This handout follows a small designed protein, a binder of 65 residues, as it is changed step by step against a bacterial SUF system NifU family protein, which helps assemble iron-sulfur clusters. Every structure and every outcome here is computed, scored on predicted models of the interface, and none is a laboratory measurement.

The target sequence is: MTNELMMLYQQLIVDHGKNPRNFGCMPDCSHHQEGHNPVCGDELTLYLSIKSNLIEDAMFSGKGCAISMASASLMTSAIKGHTVEYANELFQSFHQLMLEEEAPELDLGKIAVLSGVKKFPTRIKCATLGWHALKNILENKNEVAKTE

The starting binder is: DGELAREIYNFSRNLIEQGYDPDLVAVMFYILEKEFAEEMSEEDKKLMEEYGKEFERIAEEKRNQ

Predicted starting complex, target first:
């Protein structure tokens, strides 16, 4: 019971930092977006293959702290196979979780573990970097994604 | 009394010894504190606070290397 929950949370977040899912470049992507966190120097590029409002594939590359890698791993796993509209709603729910005092509108599932990062306010930007890159793609922006 | 907190601490320390990143272990530790809050004695809560500060120091030291 206690051991099972501890192993679950190790798998949900700690492992995603060491073994990120969807890590790599996507040369044939339809969209990509760079992001940069000037506070810690994290750099990330998000690659999406979007066809007819469907995110068929998602990958990310870069270098950064374990929190940014785990967050991007969770994010790409959650949006792959879903619509652009779902990804927008997921972003808004994540923003509510991390940056507001409101409960997220969507069930964030595994992503909700990132709420623990809020205990370390200076690390919140690490957790949001990939999500801002996602927002820029979905809003069709040309700028490098940045966190404040 | 204090047994739950020590169990969570030992689990978390073992992950650091295995080479997992201390920033993520610290995040996991606070999540576990929340998940087990209703089962914690007052001694558990005291220990969790002390252990949490230890993991924050470990994570900070790692970032400065």
């Amino acid at each position: 019971m206690t051991n099972e929950l501890m192993m679950l949370y190790q798998q949900l977040i700690v492992d995603h930092g060491k073994n990120p899912r969807n890590f790599g470049c996507m040369p044939d992507c339809s969209h990509h977006q760079e992001g940069h966190n000037p506070v810690c120097g994290d750099e990330l590029t998000l690659y999406l293959s979007i066809k007819s409002n469907l995110i068929e594939d998602a990958m990310f590359s870069g270098k950064g702290c374990a929190i940014s890698m785990a967050s991007a791993s969770l994010m790409t796993s959650a949006i792959k196979g879903h619509t652009v509209e779902y990804a927008n709603e997921l972003f808004q729910s994540f923003h509510q979780l991390m940056l507001e005092e409101e409960a997220p509108e969507l069930d964030l599932g595994k992503i909700a573990v990132l709420s623990g990062v809020k205990k370390f306010p200076t690390r919140i930007k690490c957790a949001t970097l990939g999500w801002h890159a996602l927002k820029n793609i979905l809003e069709n922006k040309n700028e490098v994604a940045k966190t404040e | 009394d204090g047994e739950l907190a020590r169990e969570i601490y030992n689990f978390s320390r073992n992950l650091i010894e295995q080479g997992y990143d201390p920033d993520l272990v610290a995040v996991m530790f606070y999540i576990l504190e929340k998940e087990f809050a209703e089962e914690m004695s007052e001694e558990d809560k005291k220990l969790m606070e002390e252990y949490g500060k230890e993991f924050e120091r470990i994570a900070e030291e790692k970032r400065n290397q």

The starting binder is a bundle of three helices, and the second does most of the work. Near its beginning, the binder's Leu24 sits among the target's Ile13, Val14, Ala66, Ile67 and Ala70. Further along, Val27 and Ile31 lie against a second stretch of the target that includes Val113, Gly116 and Val117, with Phe120 close to Val27. Helix 1 places Phe11 and Leu15 near the target's Met6, Met7 and Gln10. Helix 3 touches more lightly, through Glu56 on Phe120 and Arg63 beside Arg123. In each question below, a mutation is made in the parent sequence, meaning the best design so far. Try to guess each answer before reading on.

What does R63W do, near the end of helix 3? The binder's Arg63 lies against the target's Arg123, so two positive charges sit close together. The mutation is predicted to be beneficial, and Trp63 joins the parent sequence. The new side chain rests on the target's Cys40, Arg123 and Cys126, while the binder's Glu60 gains a salt bridge with Arg123. Removing the like charge and adding a broad aromatic surface probably both help.

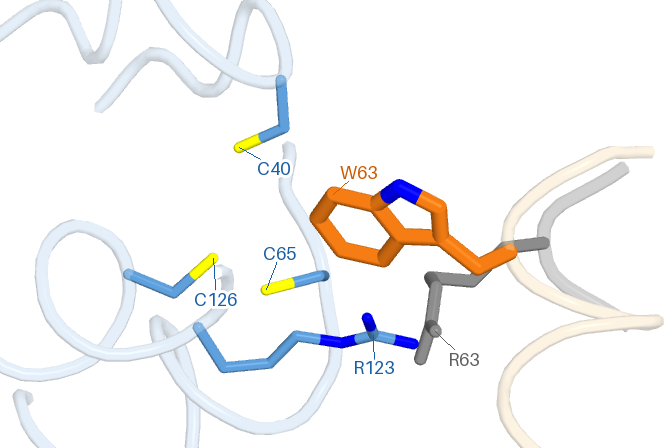
R63W in close-up, with the old side chain in gray, the new one in orange, and the target's Cys40, Cys65, Arg123 and Cys126 in blue. Throughout, dashed lines are the polar contacts of just the one model drawn; the discussion ignores those that don't recur across predictions.

Can helix 2 accept an acid at position 32, as in L32E? The binder's Leu32 packs against the target's Met6 and Tyr9. This mutation is predicted to be strongly deleterious, and the parent sequence is unchanged. The model no longer settles on a convincing way to bind. A likely reason is that a charged side chain makes a poor replacement for a greasy one beside Met6.

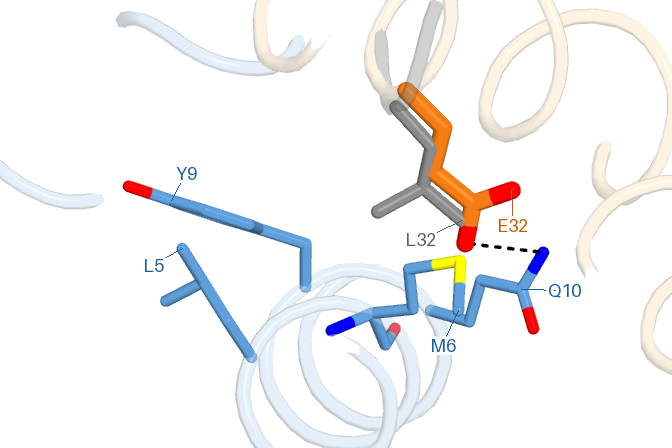
L32E in close-up, with the target's Leu5, Met6, Tyr9 and Gln10.

What if a greasy side chain gives way to a polar one in I31N? The binder's Ile31 touches the target's Tyr9 and Val113. The mutation is predicted to be neutral, so the parent sequence keeps Ile31. Asn31 holds both contacts and adds hydrogen bonds to the backbone of Val113 and Gly116. Those gains may be offset by contacts lost elsewhere, including Val27 on Phe120 and Ile8 on Met6.

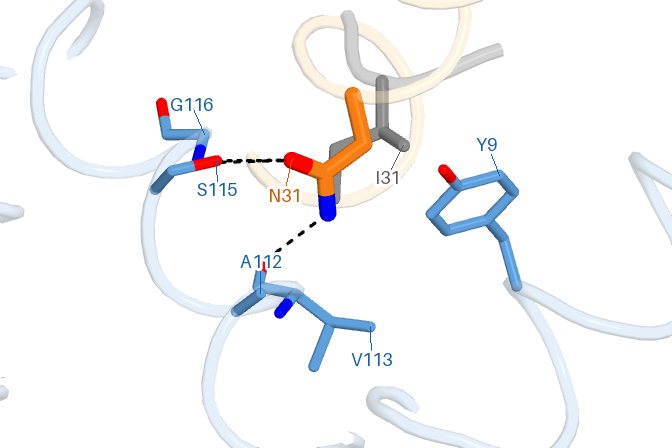
I31N in close-up, with the target's Tyr9, Ala112, Val113, Ser115 and Gly116.

How does the triple mutant L15E/L24I/V25F fare? In the parent sequence, Leu15 packs on the target's Gln10, Leu24 fills its five-residue patch, and Val25 only grazes Val14. The mutant is predicted to be deleterious and is set aside. Glu15 forms a salt bridge with the target's Lys18 and Phe25 packs on Val14, but Ile24 keeps only Ile13 and Ala66. The shrunken contact at position 24 may contribute, though the three mutations cannot be separated.

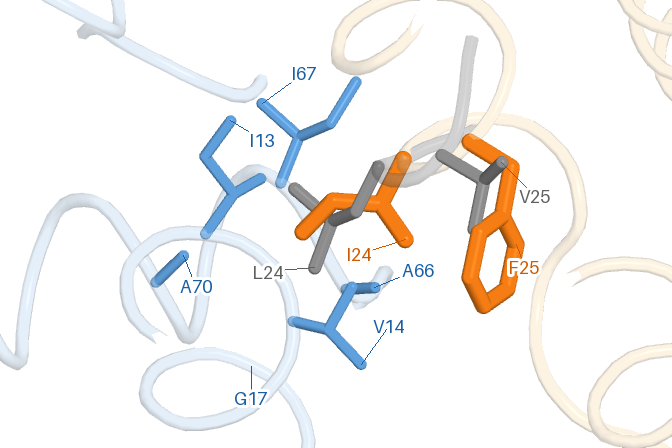
L24I and V25F in close-up, with the target's Ile13, Val14, Gly17, Ala66, Ile67 and Ala70.

Would a larger greasy side chain fill the Leu24 patch better, as in L24F? The parent's Leu24 touches Ile13, Val14, Ala66, Ile67 and Ala70 of the target. The answer is no: L24F is predicted to be strongly deleterious, and Leu24 stays. The model loses any reliable placement on the target. Phenylalanine is still greasy, so its bulk is the likelier problem.

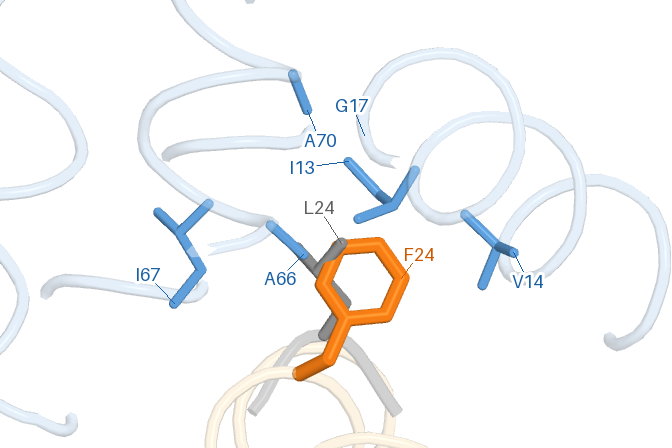
L24F in close-up, with the target's Ile13, Val14, Gly17, Ala66, Ile67 and Ala70.

What happens when I31N returns with company, as F29V/I31N/K34R? Ile31 touches the target's Tyr9 and Val113, while Phe29 and Lys34 have no lasting contact with the target. The mutant is predicted to be beneficial, and all three mutations enter the parent sequence. Asn31 again bonds to the backbone of Val113 and Gly116, and Arg34 now makes a hydrogen bond to Ser115. Since I31N alone is neutral, the new bond from Arg34 may matter, but F29V cannot be ruled out as a contributor.

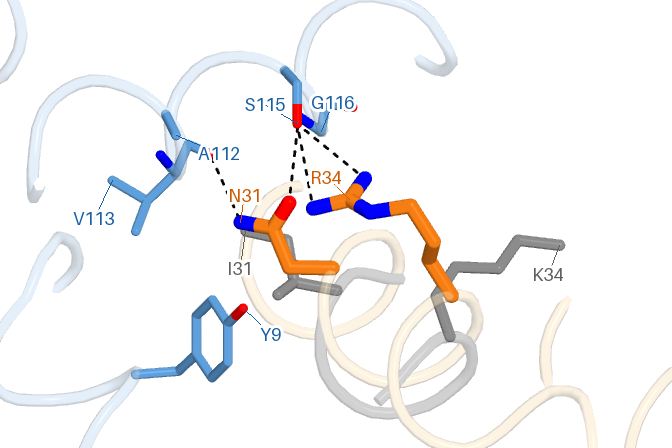
I31N and K34R in close-up, with the target's Tyr9, Ala112, Val113, Ser115 and Gly116.

Is it safe to give up a salt bridge with E33S? The binder's Glu33 pairs with the target's Lys119, and serine cannot replace that charge. Even so, the mutation is predicted to be strongly beneficial, and Ser33 joins the parent sequence. Ser33 itself has no lasting contact with the target. Instead the whole binder shifts: Glu7 moves from Met6 to Met7, and Phe11 and Leu15 now reach Gln11. The contacts show this change but do not explain why it is worth so much.

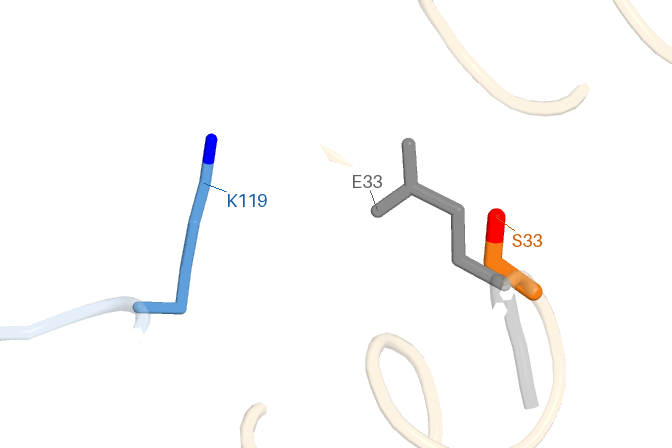
E33S in close-up, with the target's Lys119.

What does D23H do at the start of helix 2? In the parent sequence, Asp23 makes only slight contact with the target's Ala66 and Ile67. The mutation is predicted to be strongly deleterious, so Asp23 remains. His23 lightly touches Ile67 and Arg123, while Trp63 loses Phe120 and the backbone of Gly19 loses its hydrogen bond to Lys18. These modest changes do not fully account for so large an effect.

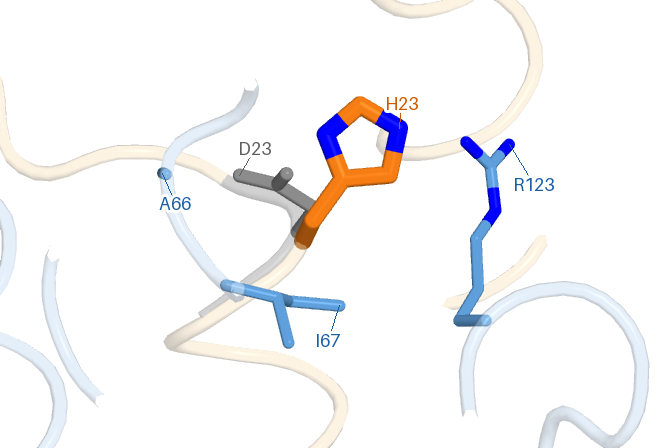
D23H in close-up, with the target's Ala66, Ile67 and Arg123.

Could one extra carbon help in V27I? The binder's Val27 packs on the target's Ile13, Gly116, Val117 and Phe120. This mutation is predicted to be deleterious, and Val27 is kept. Ile27 gains Ile67 but gives up Phe120, and Gly19 again loses its bond to Lys18. The slightly larger side chain may simply fit this spot less well.

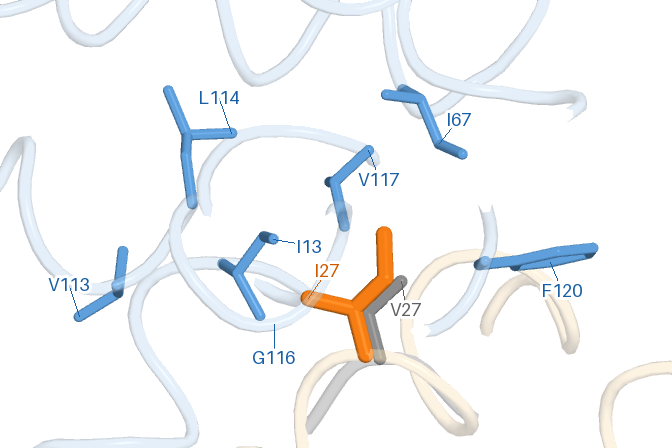
V27I in close-up, with the target's Ile13, Ile67, Val113, Leu114, Gly116, Val117 and Phe120.

What if position 24 carries a positive charge, as in L24K? Leu24 still touches Ile13, Val14, Ala66, Ile67 and Ala70 of the target. L24K is predicted to be strongly deleterious, and the parent sequence stands. No dependable binding arrangement emerges from the model. All five neighbors are greasy, so a charged side chain is probably unwelcome among them.

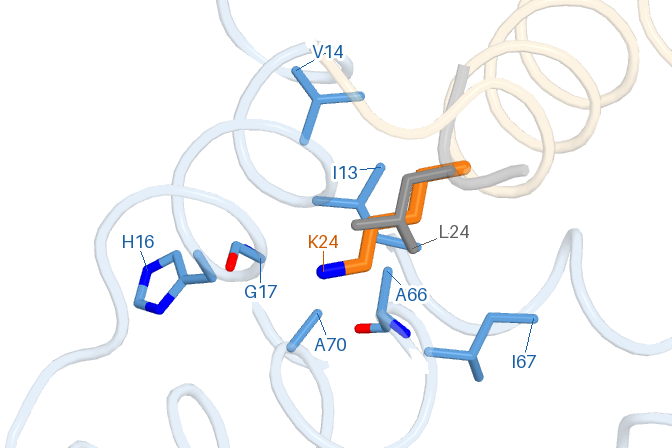
L24K laid onto the earlier design's pose, with the target's Ile13, Val14, His16, Gly17, Ala66, Ile67 and Ala70.

How does the interface respond to G19W/Y30H/W63T? The backbone of the binder's Gly19 bonds to the target's Lys18, Tyr30 packs on Gly116 and Lys119, and Trp63 packs on Phe120 and Arg123. Together the mutations are predicted to be strongly deleterious, and none is carried forward. The model gives no trustworthy placement for any of the three new side chains. Losing the aromatic Trp63 may hurt, but nothing here isolates it from the other two.

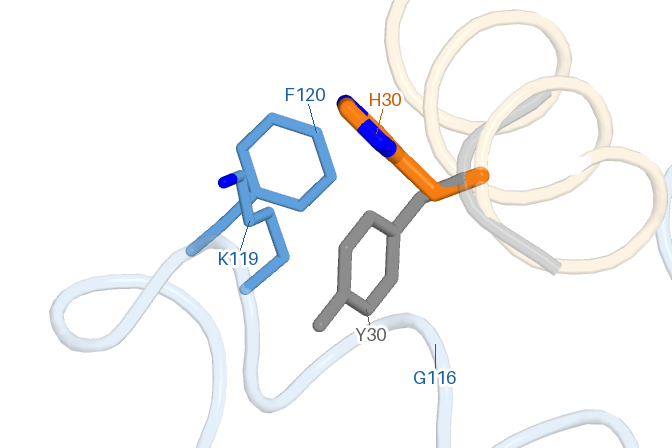
Y30H in close-up, with the target's Gly116, Lys119 and Phe120.

Can a smaller polar side chain stand in for asparagine, as in N31S? In the parent sequence, Asn31 bonds to the target's Gln10 and Ser115 and to the backbone of Val113 and Gly116. N31S is predicted to be strongly deleterious, so Asn31 stays. Ser31 keeps the backbone bonds but loses those to Gln10 and Ser115, and the binder shifts, with Phe11 back on Met6 and Gln10. The shorter side chain probably cannot make the full set of bonds.

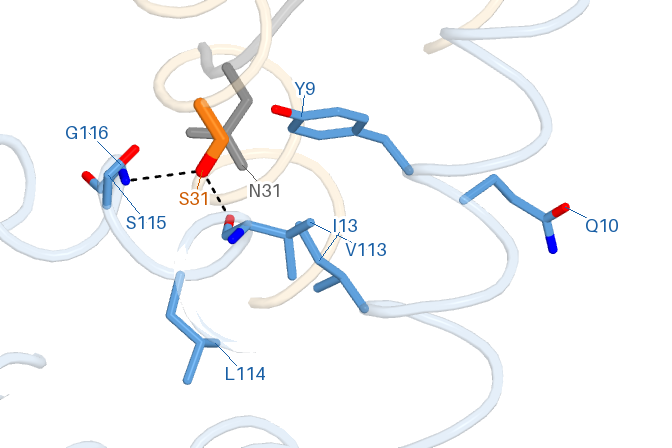
N31S in close-up, with the target's Tyr9, Gln10, Ile13, Val113, Leu114, Ser115 and Gly116.

Does an aromatic ring with a hydroxyl suit position 24, in L24Y? The residue replaced is again Leu24, in contact with the target's Ile13, Val14, Ala66, Ile67 and Ala70. The mutation is predicted to be strongly deleterious, and leucine is retained. As with phenylalanine, the model finds no firm way to bind. The size of the ring is again a likely cause.

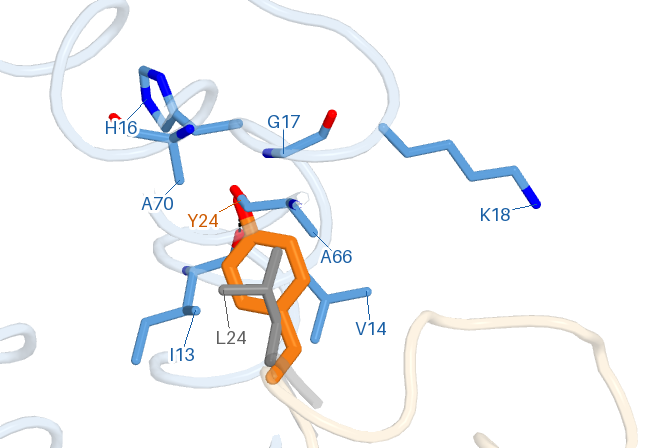
L24Y in close-up, with the target's Ile13, Val14, His16, Gly17, Lys18, Ala66 and Ala70.

What if position 31 goes back to its original residue, with N31I? This removes the hydrogen bonds that Asn31 makes to the target's Gln10 and Ser115 and to the backbone of Val113 and Gly116. The reversal is predicted to be strongly deleterious, and Asn31 remains. Ile31 packs on Tyr9 and Val113, and the binder shifts back toward Met6. Isoleucine's side chain cannot form hydrogen bonds, which probably costs more in this parent sequence than in the earlier one.

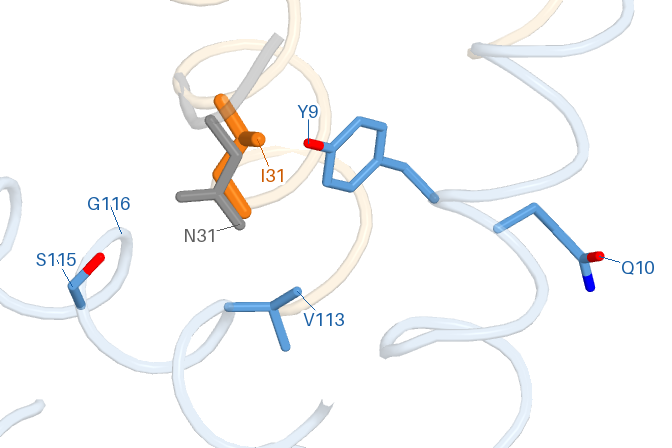
N31I in close-up, with the target's Tyr9, Gln10, Val113, Ser115 and Gly116.

Is the charge on helix 3 needed, or will E56S do? The binder's Glu56 forms a salt bridge with the target's Lys119 and packs on Phe120. The mutation is predicted to be deleterious, and Glu56 is kept. Ser56 only brushes Phe120, and the bond from Gly19 to Lys18 disappears too. Losing the charge that pairs with Lys119 is the likely reason.

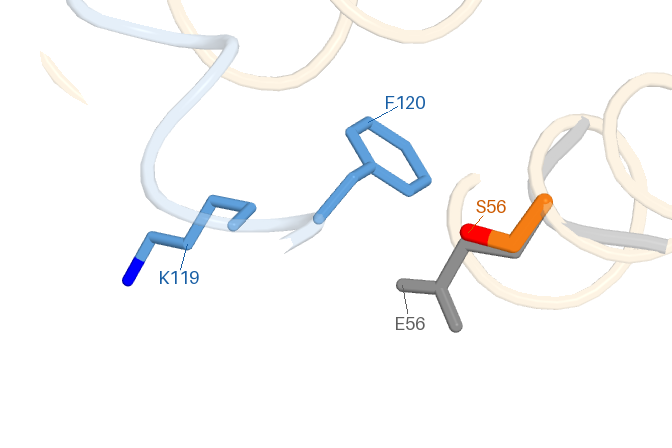
E56S in close-up, with the target's Lys119 and Phe120.

What comes of E7Y/R34A/E39G? In the parent sequence, Glu7 packs on the target's Met7, Arg34 bonds to Ser115, and Glu39 makes only faint contact with Asn3. The mutant is predicted to be strongly deleterious, and the parent sequence is unchanged. Tyr7 bonds to Asn3 and packs on Met6, but Ala34 and Gly39 have no lasting contact, and the binder shifts away from Gln11. Losing Arg34's bond may play a part, though the mutations were not tested apart.

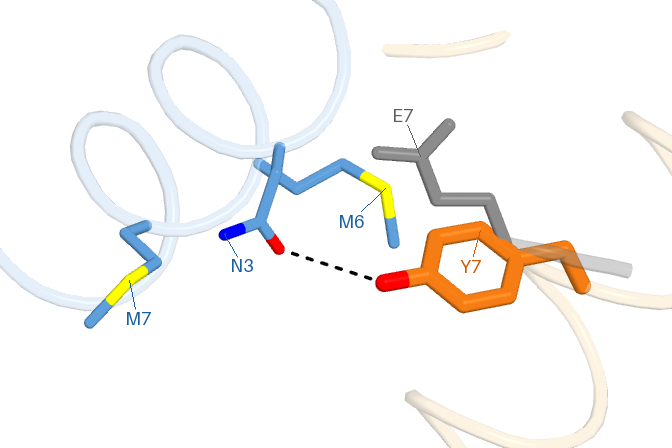
E7Y in close-up, with the target's Asn3, Met6 and Met7.

The best design overall is therefore the parent sequence with Ser33, which differs from the start by R63W, F29V, I31N, K34R and E33S. Overall, it is predicted to be a large improvement on the starting binder.

The final sequence is: DGELAREIYNFSRNLIEQGYDPDLVAVMVYNLSREFAEEMSEEDKKLMEEYGKEFERIAEEKWNQ

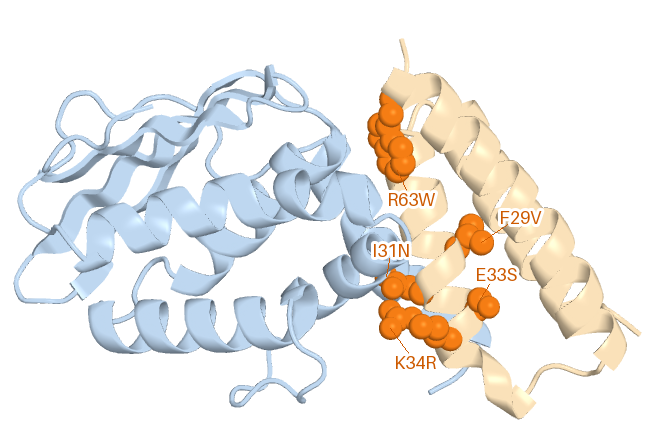
The whole final complex, with the target in pale blue, the binder in pale orange, and the side chains that differ from the start as orange spheres.

What, then, does this target want from a binder? The predictions favor a helix 2 that carries the interface. Position 24 calls for leucine: phenylalanine, tyrosine and lysine all fail there, and isoleucine does poorly in a mixed mutant. Valine suits position 27 better than isoleucine, and position 32 needs a greasy side chain, not an acid. At position 31, asparagine is favored in the final setting, where it can bond to Gln10, Ser115 and the nearby backbone; earlier, it merely equals isoleucine. Arginine at 34 looks useful, but it was never tested alone.

Charge matters by place. The predictions favor glutamate at 56, facing Lys119, and aspartate over histidine at 23, yet they prefer serine to glutamate at 33 despite the lost salt bridge. Beside Arg123, tryptophan at 63 is favored over another arginine. What to avoid is bulk or charge in the Leu24 patch, an acid near Met6, and the assumption that each added contact must help.